Student: The target is acetyl-CoA carboxylase from Lacticaseibacillus manihotivorans.

Target sequence: MVKRAQAQAASGSSESVRCGQAVIAAQPCALAVMDSYYMMGSLGQVAGERLCRLFERATAQRLAVVIVTASGGARMQEGIQSLMQMAKISAARALHVQAGLPYFVVLSDPTMGGVCASFAMQGDVTLAEPHARVGFTGRRVIEATLHNKLPASFQQAEQVMATGFIDAIVPRAQLKARLALLLQLHQEVCHA

Starting minibinder: PKLTEQEKKEFIKMFMRMVEYAAKMAGKSPKDIKKLLYELEEELKKASDEELLEKFKEFLENA

Predicted structure:
Amino acid sequence: MVKRAQAQAASGSSESVRCGQAVIAAQPCALAVMDSYYMMGSLGQVAGERLCRLFERATAQRLAVVIVTASGGARMQEGIQSLMQMAKISAARALHVQAGLPYFVVLSDPTMGGVCASFAMQGDVTLAEPHARVGFTGRRVIEATLHNKLPASFQQAEQVMATGFIDAIVPRAQLKARLALLLQLHQEVCHA
Amino acid sequence: PKLTEQEKKEFIKMFMRMVEYAAKMAGKSPKDIKKLLYELEEELKKASDEELLEKFKEFLENA
């Protein structure tokens, strides 16, 4: 619903990420939802700043952060501006971690490249939807870098979970209940 | 481009996680991964800001 409304309302000028304070089954959190249909390619300056502010506000208000990720397509060509946004987000997240506050991620199909590098695969608990395509880069780059062959099935959430970078595969219908449980189990660290 | 100390730290952390992911996907043993990451971190700490950003950019692009 939110993704469809963004698609219909913001042709040509839509926000690729929506951020705000939310309540999931009586549990407060700072929430961001990314929209893959309007976020084509790399992480832009606007989306990066919004994610940085999300972490900063959550740290100041002692809130858990929940991010539902999606990045556009397979094209993840990162310019210098996008690289600097990745560093900013990663640093803002690190301060949230230093405050002892929890960060949960839901990986939607697809979540690729710099989004994975900077925040999406760095949750205290990282969930993924079934069959989501998740990864940092392509097969060729990894095989060249490590001088090894990769398995035939490559970069689906179920395979990535074997590496420990994804903690659970959760169907969309069950995500709210799982997030509510995670928020409830971690609520003591959010009290100051 | 000139990186702050924090930015350099974050790029090193992100690059290390990307290599860890790739090594696990390639089936390397935990011991080999630990050695690889240790050696990589030492190399990245010595890299110039320009070298670090170029390595990071190249890893993320499907060349």
């Amino acid at each position: 619903m939110v993704k469809r409304a963004q698609a219909q309302a913001a042709s040509g000028s839509s926000e690729s990420v929506r951020c705000g304070q939310a309540v999931i089954a009586a549990q407060p959190c700072a929430l961001a939802v990314m929209d893959s249909y309007y976020m084509m390619g790399s992480l832009g300056q606007v989306a990066g700043e919004r994610l940085c502010r999300l972490f900063e506000r959550a740290t100041a208000q002692r809130l858990a952060v929940v991010i539902v990720t999606a990045s556009g397509g397979a094209r993840m060509q990162e310019g210098i501006q996008s690289l600097m946004q990745m560093a900013k987000i990663s640093a803002a997240r690190a301060l949230h971690v230093q405050a002892g506050l929890p960060y949960f991620v839901v990986l939607s199909d697809p979540t690729m490249g710099g989004v994975c590098a900077s925040f999406a695969m760095q949750g205290d608990v990282t969930l993924a939807e079934p069959h989501a395509r998740v990864g940092f880069t392509g097969r060729r780059v990894i095989e060249a870098t490590l001088h090894n062959k990769l398995p035939a099935s490559f970069q689906q959430a179920e395979q990535v979970m074997a590496t420990g970078f994804i903690d659970a595969i959760v169907p969309r219908a069950q995500l709210k209940a799982r997030l509510a449980l995670l928020l409830q189990l971690h609520q003591e660290v959010c009290h100051a | 481009p000139k990186l702050t100390e924090q930015e350099k730290k974050e790029f090193i952390k992100m690059f290390m996680r990307m290599v860890e992911y790739a090594a696990k996907m390639a089936g390397k043993s935990p011991k080999d991964i630990k050695k690889l990451l240790y050696e990589l971190e030492e190399e990245l700490k010595k890299a110039s800001d320009e070298e670090l950003l170029e390595k990071f950019k190249e890893f993320l692009e499907n060349a």

Tutor: Every structure and binding outcome here is computed rather than measured.

Student: The first trial puts lysine in place of the binder's Glu7 and proline in place of Ala26. What happens?

Tutor: It comes out far behind the starting design in the prediction, with no reliable placement on the target. Glu7, in helix 1, lay against the target's Met84 and Ala87, while Ala26 was peripheral. Charge reversal or proline disrupting the helix could be responsible.

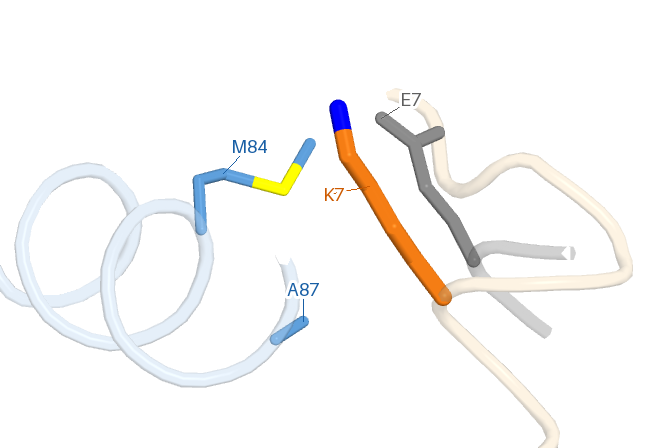
Lysine in place of Glu7 near the target's Met84 and Ala87, with the old side chain gray, the new one orange and target residues blue. Each close-up shows one of several predicted models, with close polar atoms joined by dashes; some don't hold up in repeat predictions, and the text doesn't count them.

Student: What about leucine in place of Gln6 and serine in place of Lys46?

Tutor: This scores above the start and becomes the parent, the design that further mutations build on. Gln6 only grazed the target's Ala91, whereas leucine rests against Ala91 and Leu95. Position 46, in helix 2, stays off the interface, so the nonpolar contact is the likelier explanation.

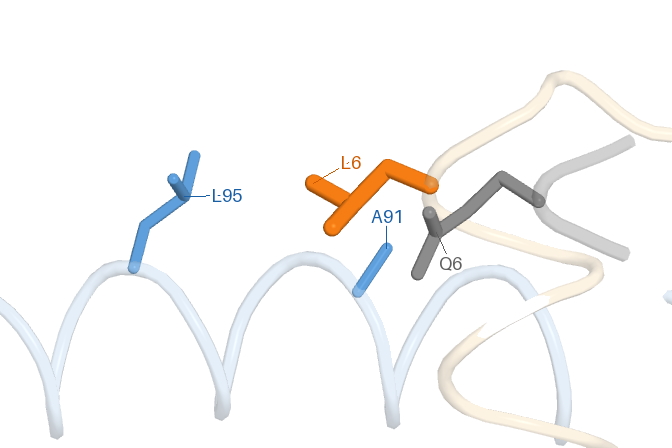
Leucine in place of Gln6, with the target's Ala91 and Leu95.

Student: Phenylalanine in place of Tyr21, with glutamate in place of Lys57?

Tutor: The pair scores far below the parent. Either ring at 21 sits among the target's Met121, Phe136, Val160 and Phe165. Glu57, in helix 3, gains contact with the target's Leu83, while the binder's Phe11 loses it. These small shifts don't explain the drop.

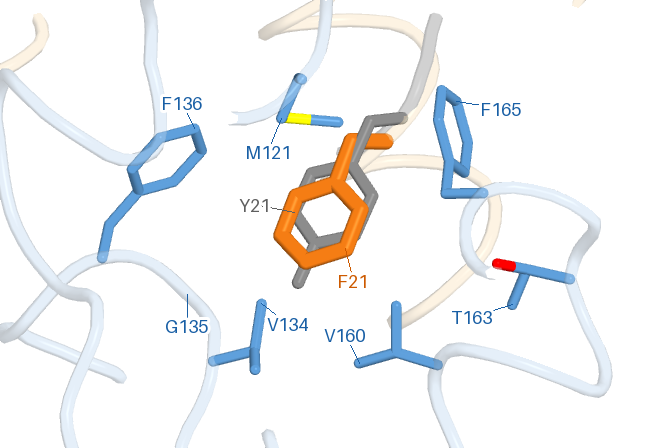
Phenylalanine in place of Tyr21, with the target's Met121, Phe136, Val160 and Phe165.

Student: Glutamine in place of Arg17 and tyrosine in place of Ala22?

Tutor: That falls far behind in the prediction. Arg17 hydrogen-bonded to the backbone of the target's Met121 and lay against Phe165; the shorter glutamine hardly reaches either. Tyr22 adds a backbone hydrogen bond to the target's Phe136, but apparently that doesn't compensate.

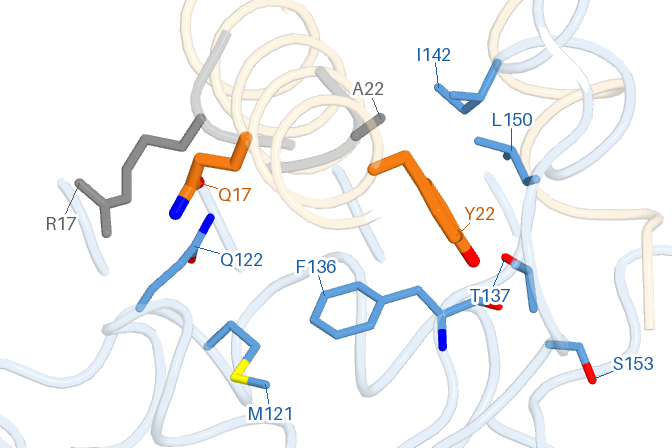
Tyrosine in place of Ala22 and glutamine in place of Arg17, with the target's Met121, Phe136 and Ile142.

Student: Glutamine in place of Glu7 and valine in place of Phe56?

Tutor: They score about level with the parent, which stays. Gln7 keeps the target's Ala87 but loses Lys88, and valine still reaches Leu83. Arg17 also loses its hydrogen bond, so that bond alone is unlikely to explain the previous drop.

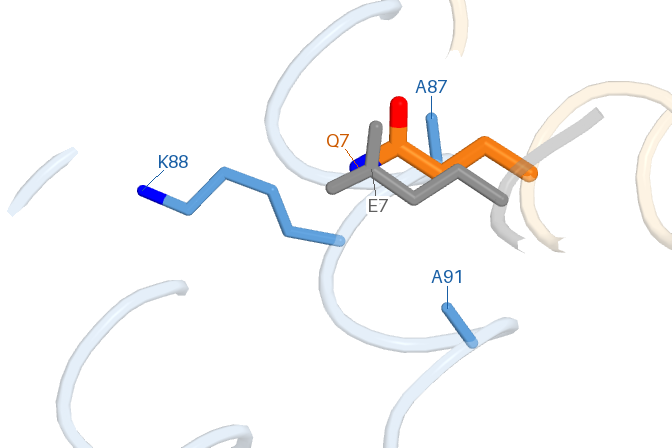
Glutamine in place of Glu7, with the target's Ala87, Lys88 and Ala91.

Student: Alanine in place of Met18, with glutamate in place of Lys57 again?

Tutor: This comes out ahead in the prediction, and both mutations carry forward. Met18 touched the target's Ser118 and Phe136; alanine keeps only Phe136. Glu57 again meets the target's Leu83. A smaller side chain may let helix 1 settle more comfortably, though neither mutation is tested alone.

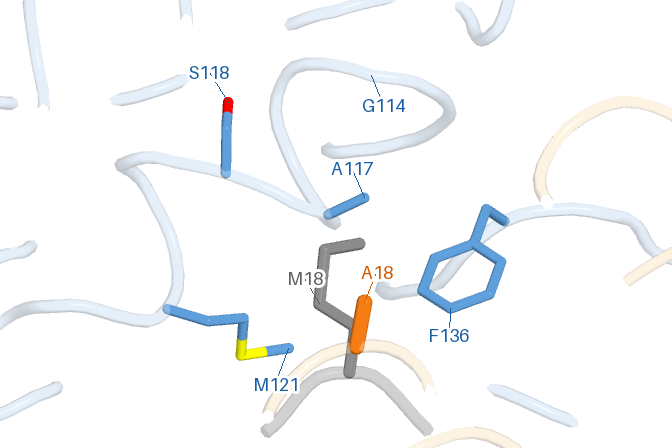
Alanine in place of Met18, with the target's Ala117, Ser118 and Phe136.

Student: Phenylalanine in place of Glu10 and isoleucine in place of Phe11?

Tutor: The variant scores far below the parent, and its position on the target becomes uncertain. Glu10 lay along the target's Ser90, Ala91 and Ala94, and Phe11 against Ala87. Those small helical residues may need a close fit that the new shapes spoil.

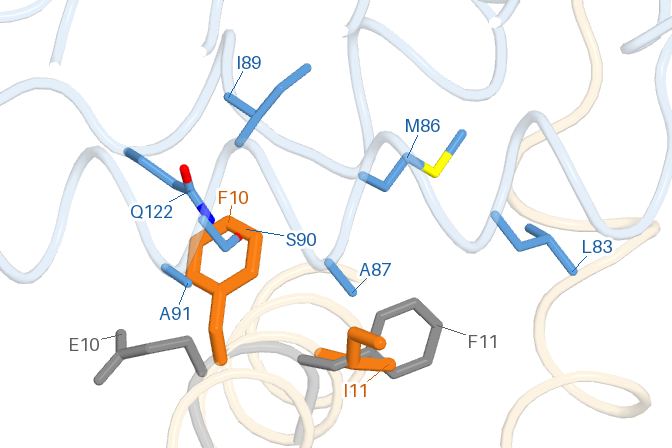
Phenylalanine in place of Glu10 and isoleucine in place of Phe11, overlaid on the earlier pose near the target's Ala87, Ser90 and Ala91.

Student: Isoleucine in place of Leu3, with glutamine in place of Arg17?

Tutor: The prediction puts this far behind. Leu3, in the opening loop, leaned on the target's Met84, which isoleucine only brushes. This time glutamine keeps arginine's contacts with the target's Met121 and Phe165, so the size of the loss is poorly explained.

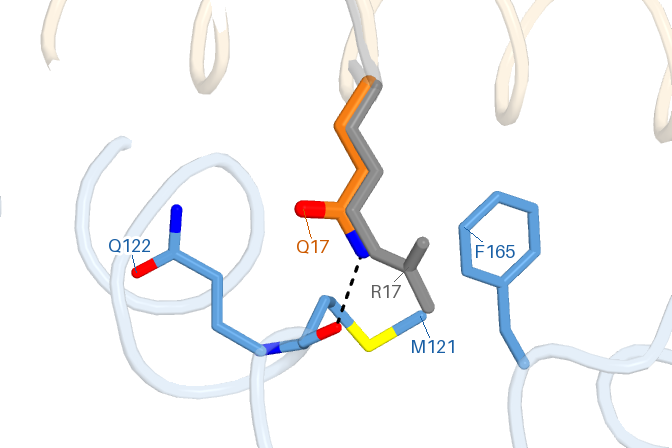
Glutamine in place of Arg17, with the target's Met121, Gln122 and Phe165.

Student: Tyrosine in place of both Leu6 and Glu57?

Tutor: That scores far below the parent. Tyr6 hydrogen-bonds to the backbone of the target's Ala91 but gives up Leu95, and neighboring Glu7 loses the target's Lys88 and Ala91. Tyr57 spreads onto the target's Met76, Gly79 and Ile80. The disturbance along helix 1 may outweigh those additions.

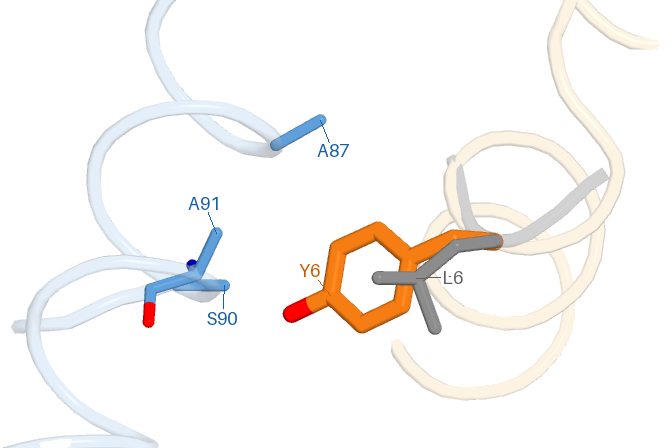
Tyrosine in place of Leu6 near the target's Ala87, Ser90 and Ala91, with the old binder overlaid on the new pose.

Student: Methionine in place of Phe56 and alanine in place of Glu57?

Tutor: They come out roughly even in the prediction, so the parent stays. Methionine covers the target's Leu83 and Met86 as phenylalanine did, while Ala57 mostly withdraws from Leu83. Position 56 seems to accept varied nonpolar side chains.

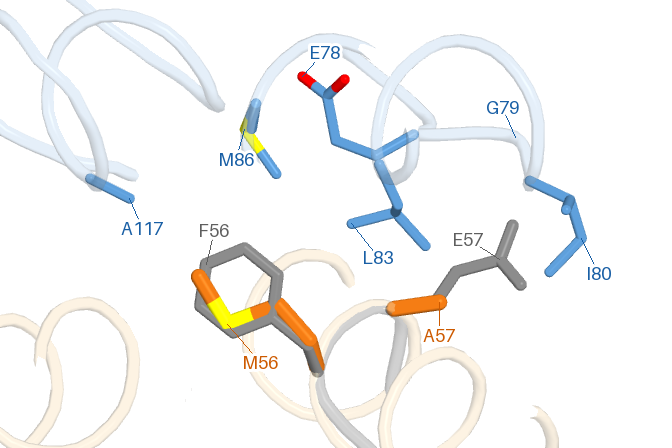
Methionine in place of Phe56 and alanine in place of Glu57, with the target's Glu78, Leu83 and Met86.

Student: Arginine in place of Met14, with phenylalanine in place of Tyr21?

Tutor: This scores below the parent. Arg14 keeps the target's Ser118 but trades Met86 for Gln122, plausibly because a charged group suits a nonpolar neighbor poorly. Phe21 keeps the ring contacts but lacks the hydroxyl that, in this parent, bonds to the backbone of the target's Val134.

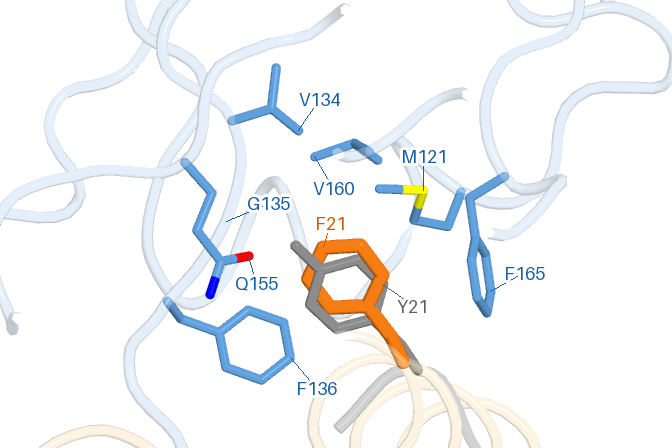
Phenylalanine in place of Tyr21, with the target's Val134, Phe136 and Phe165.

Student: And phenylalanine in place of both Tyr21 and Leu53?

Tutor: This pair comes out ahead in the prediction and becomes the parent. Phe21 again lacks the hydrogen bond, so it appears dispensable. Phe53, in helix 3, keeps the target's Leu83 and Met84 but leaves Ile80, and Glu57 gains a bond to the backbone of the target's Glu78. Since Phe21 also appears in losing variants, a better seating of helix 3 may be what helps.

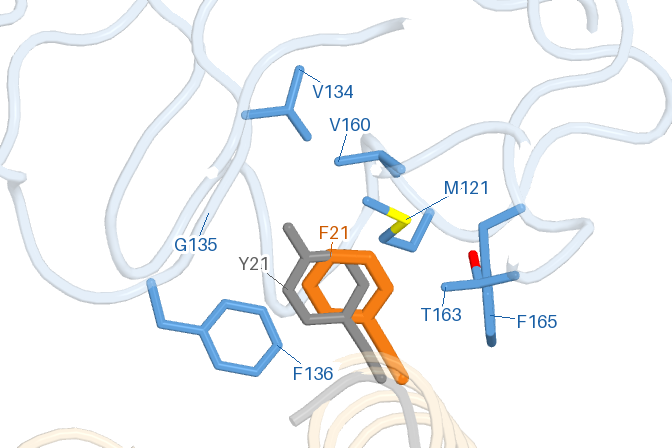
Phenylalanine in place of Tyr21, with the target's Met121, Val134, Phe136 and Phe165.

Student: Tryptophan in place of Glu7 and tyrosine in place of Glu10?

Tutor: They score far below the parent, and the binder shifts. The glutamates lay along the target's helix from Ala87 to Ala94; the rings land further back, around Leu83. Leu6 loses the target's Ala91 and Leu95. The added bulk probably pushes helix 1 out of register.

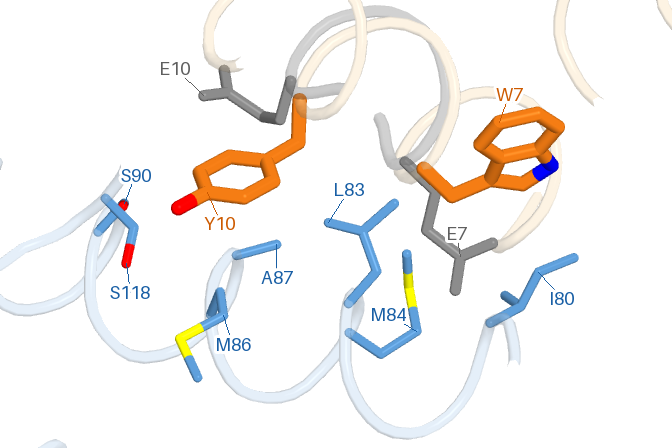
Tyrosine in place of Glu10 and tryptophan in place of Glu7 near the target's Ile80, Leu83 and Ala87, with the old binder overlaid on the new pose.

Student: Glutamate in place of Leu6 and methionine in place of Phe21?

Tutor: The prediction places this behind the parent. Glu6 loses the target's Leu95 and only skims Ala91, as expected of a charge beside a nonpolar patch. Met21 keeps the ring's partners, though it may fill the space less well.

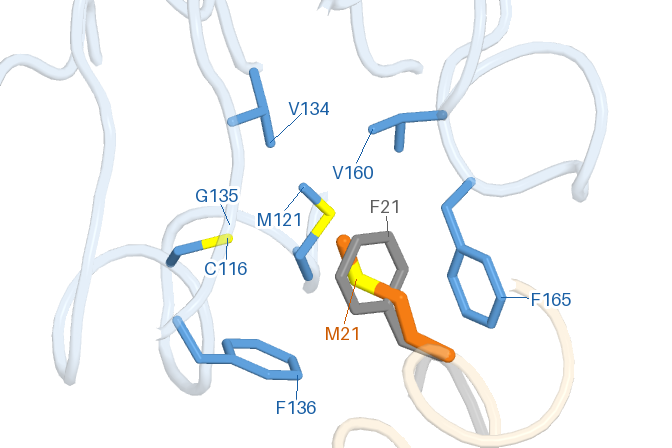
Methionine in place of Phe21, with the target's Met121, Phe136, Val160 and Phe165.

Student: Proline in place of Lys24 and aspartate in place of Glu61?

Tutor: These score below the parent. Lys24's hydrogen bond to the backbone of the target's Thr163 disappears, and neighboring Met25 loses the target's Gln159, Val160 and Thr163, perhaps because proline distorts helix 1. The shorter Asp61 also loses glutamate's bond to the target's Gln77.

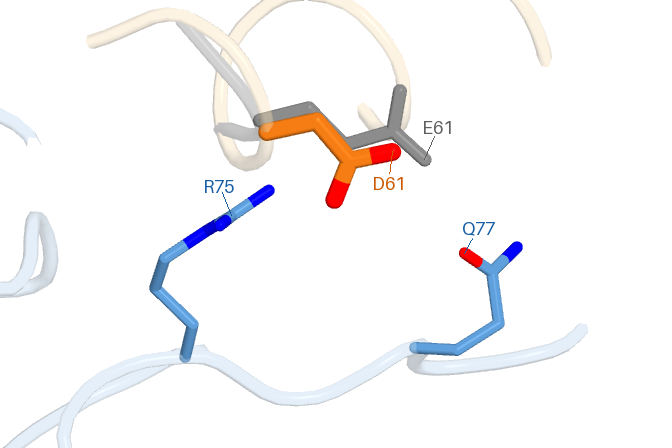
Aspartate in place of Glu61, with the target's Arg75 and Gln77.

Student: Lysine in place of Leu6 and tyrosine in place of Leu60?

Tutor: This ends up far behind in the prediction, with the binder displaced. Lys6 loses the target's Ala91 and Leu95. Leu60, in helix 3, rested on the target's Phe136; tyrosine instead lies near Met76 and Leu83, bonding to the backbone of Gly79 and Ile80. The new contacts apparently don't replace the original fit.

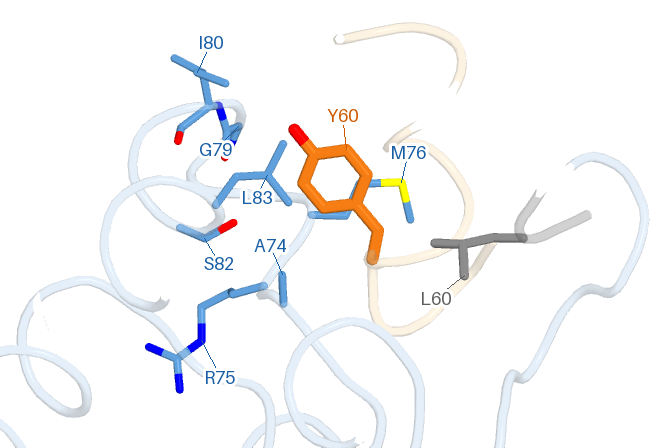
Tyrosine in place of Leu60 near the target's Met76, Gly79, Ile80 and Leu83, with the old binder overlaid on the new pose.

Student: Which design is best overall?

Tutor: The one from trial 12, carrying Leu6, Ala18, Phe21, Ser46, Phe53 and Glu57. It scores far above the start, with a confidently predicted interface.

Final sequence: PKLTELEKKEFIKMFMRAVEFAAKMAGKSPKDIKKLLYELEEELKSASDEELFEKFEEFLENA

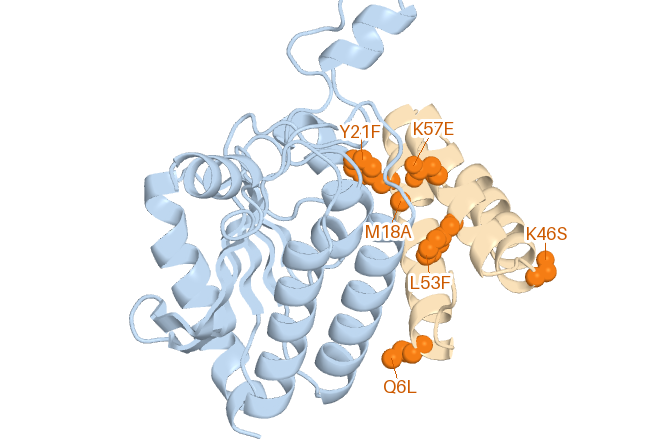
The final complex, with the target pale blue, the binder pale orange and side chains that differ from the start as orange spheres.

Student: What does this target want from a binder?

Tutor: With the caveat that mutations came in pairs, the predictions favor nonpolar contact in three areas. Along the target's helix from Leu83 to Leu95, they favor leucine at binder positions 3 and 6, phenylalanine at 11 and 53, methionine at 14 and a nonpolar residue at 56. The target's Met121, Phe136, Val160 and Phe165 suit an aromatic ring at 21. Phe136 also takes a small residue at 18 and leucine at 60.

Around these, the favored design keeps long polar side chains: the binder's Arg17, Lys24, Glu57 and Glu61 bond to the target's Met121, Thr163, Glu78 and Gln77, respectively. The predictions disfavor variants with bulky rings at 6, 7 or 10, charges at 6 or 14, glutamine at 17, or proline in helix 1.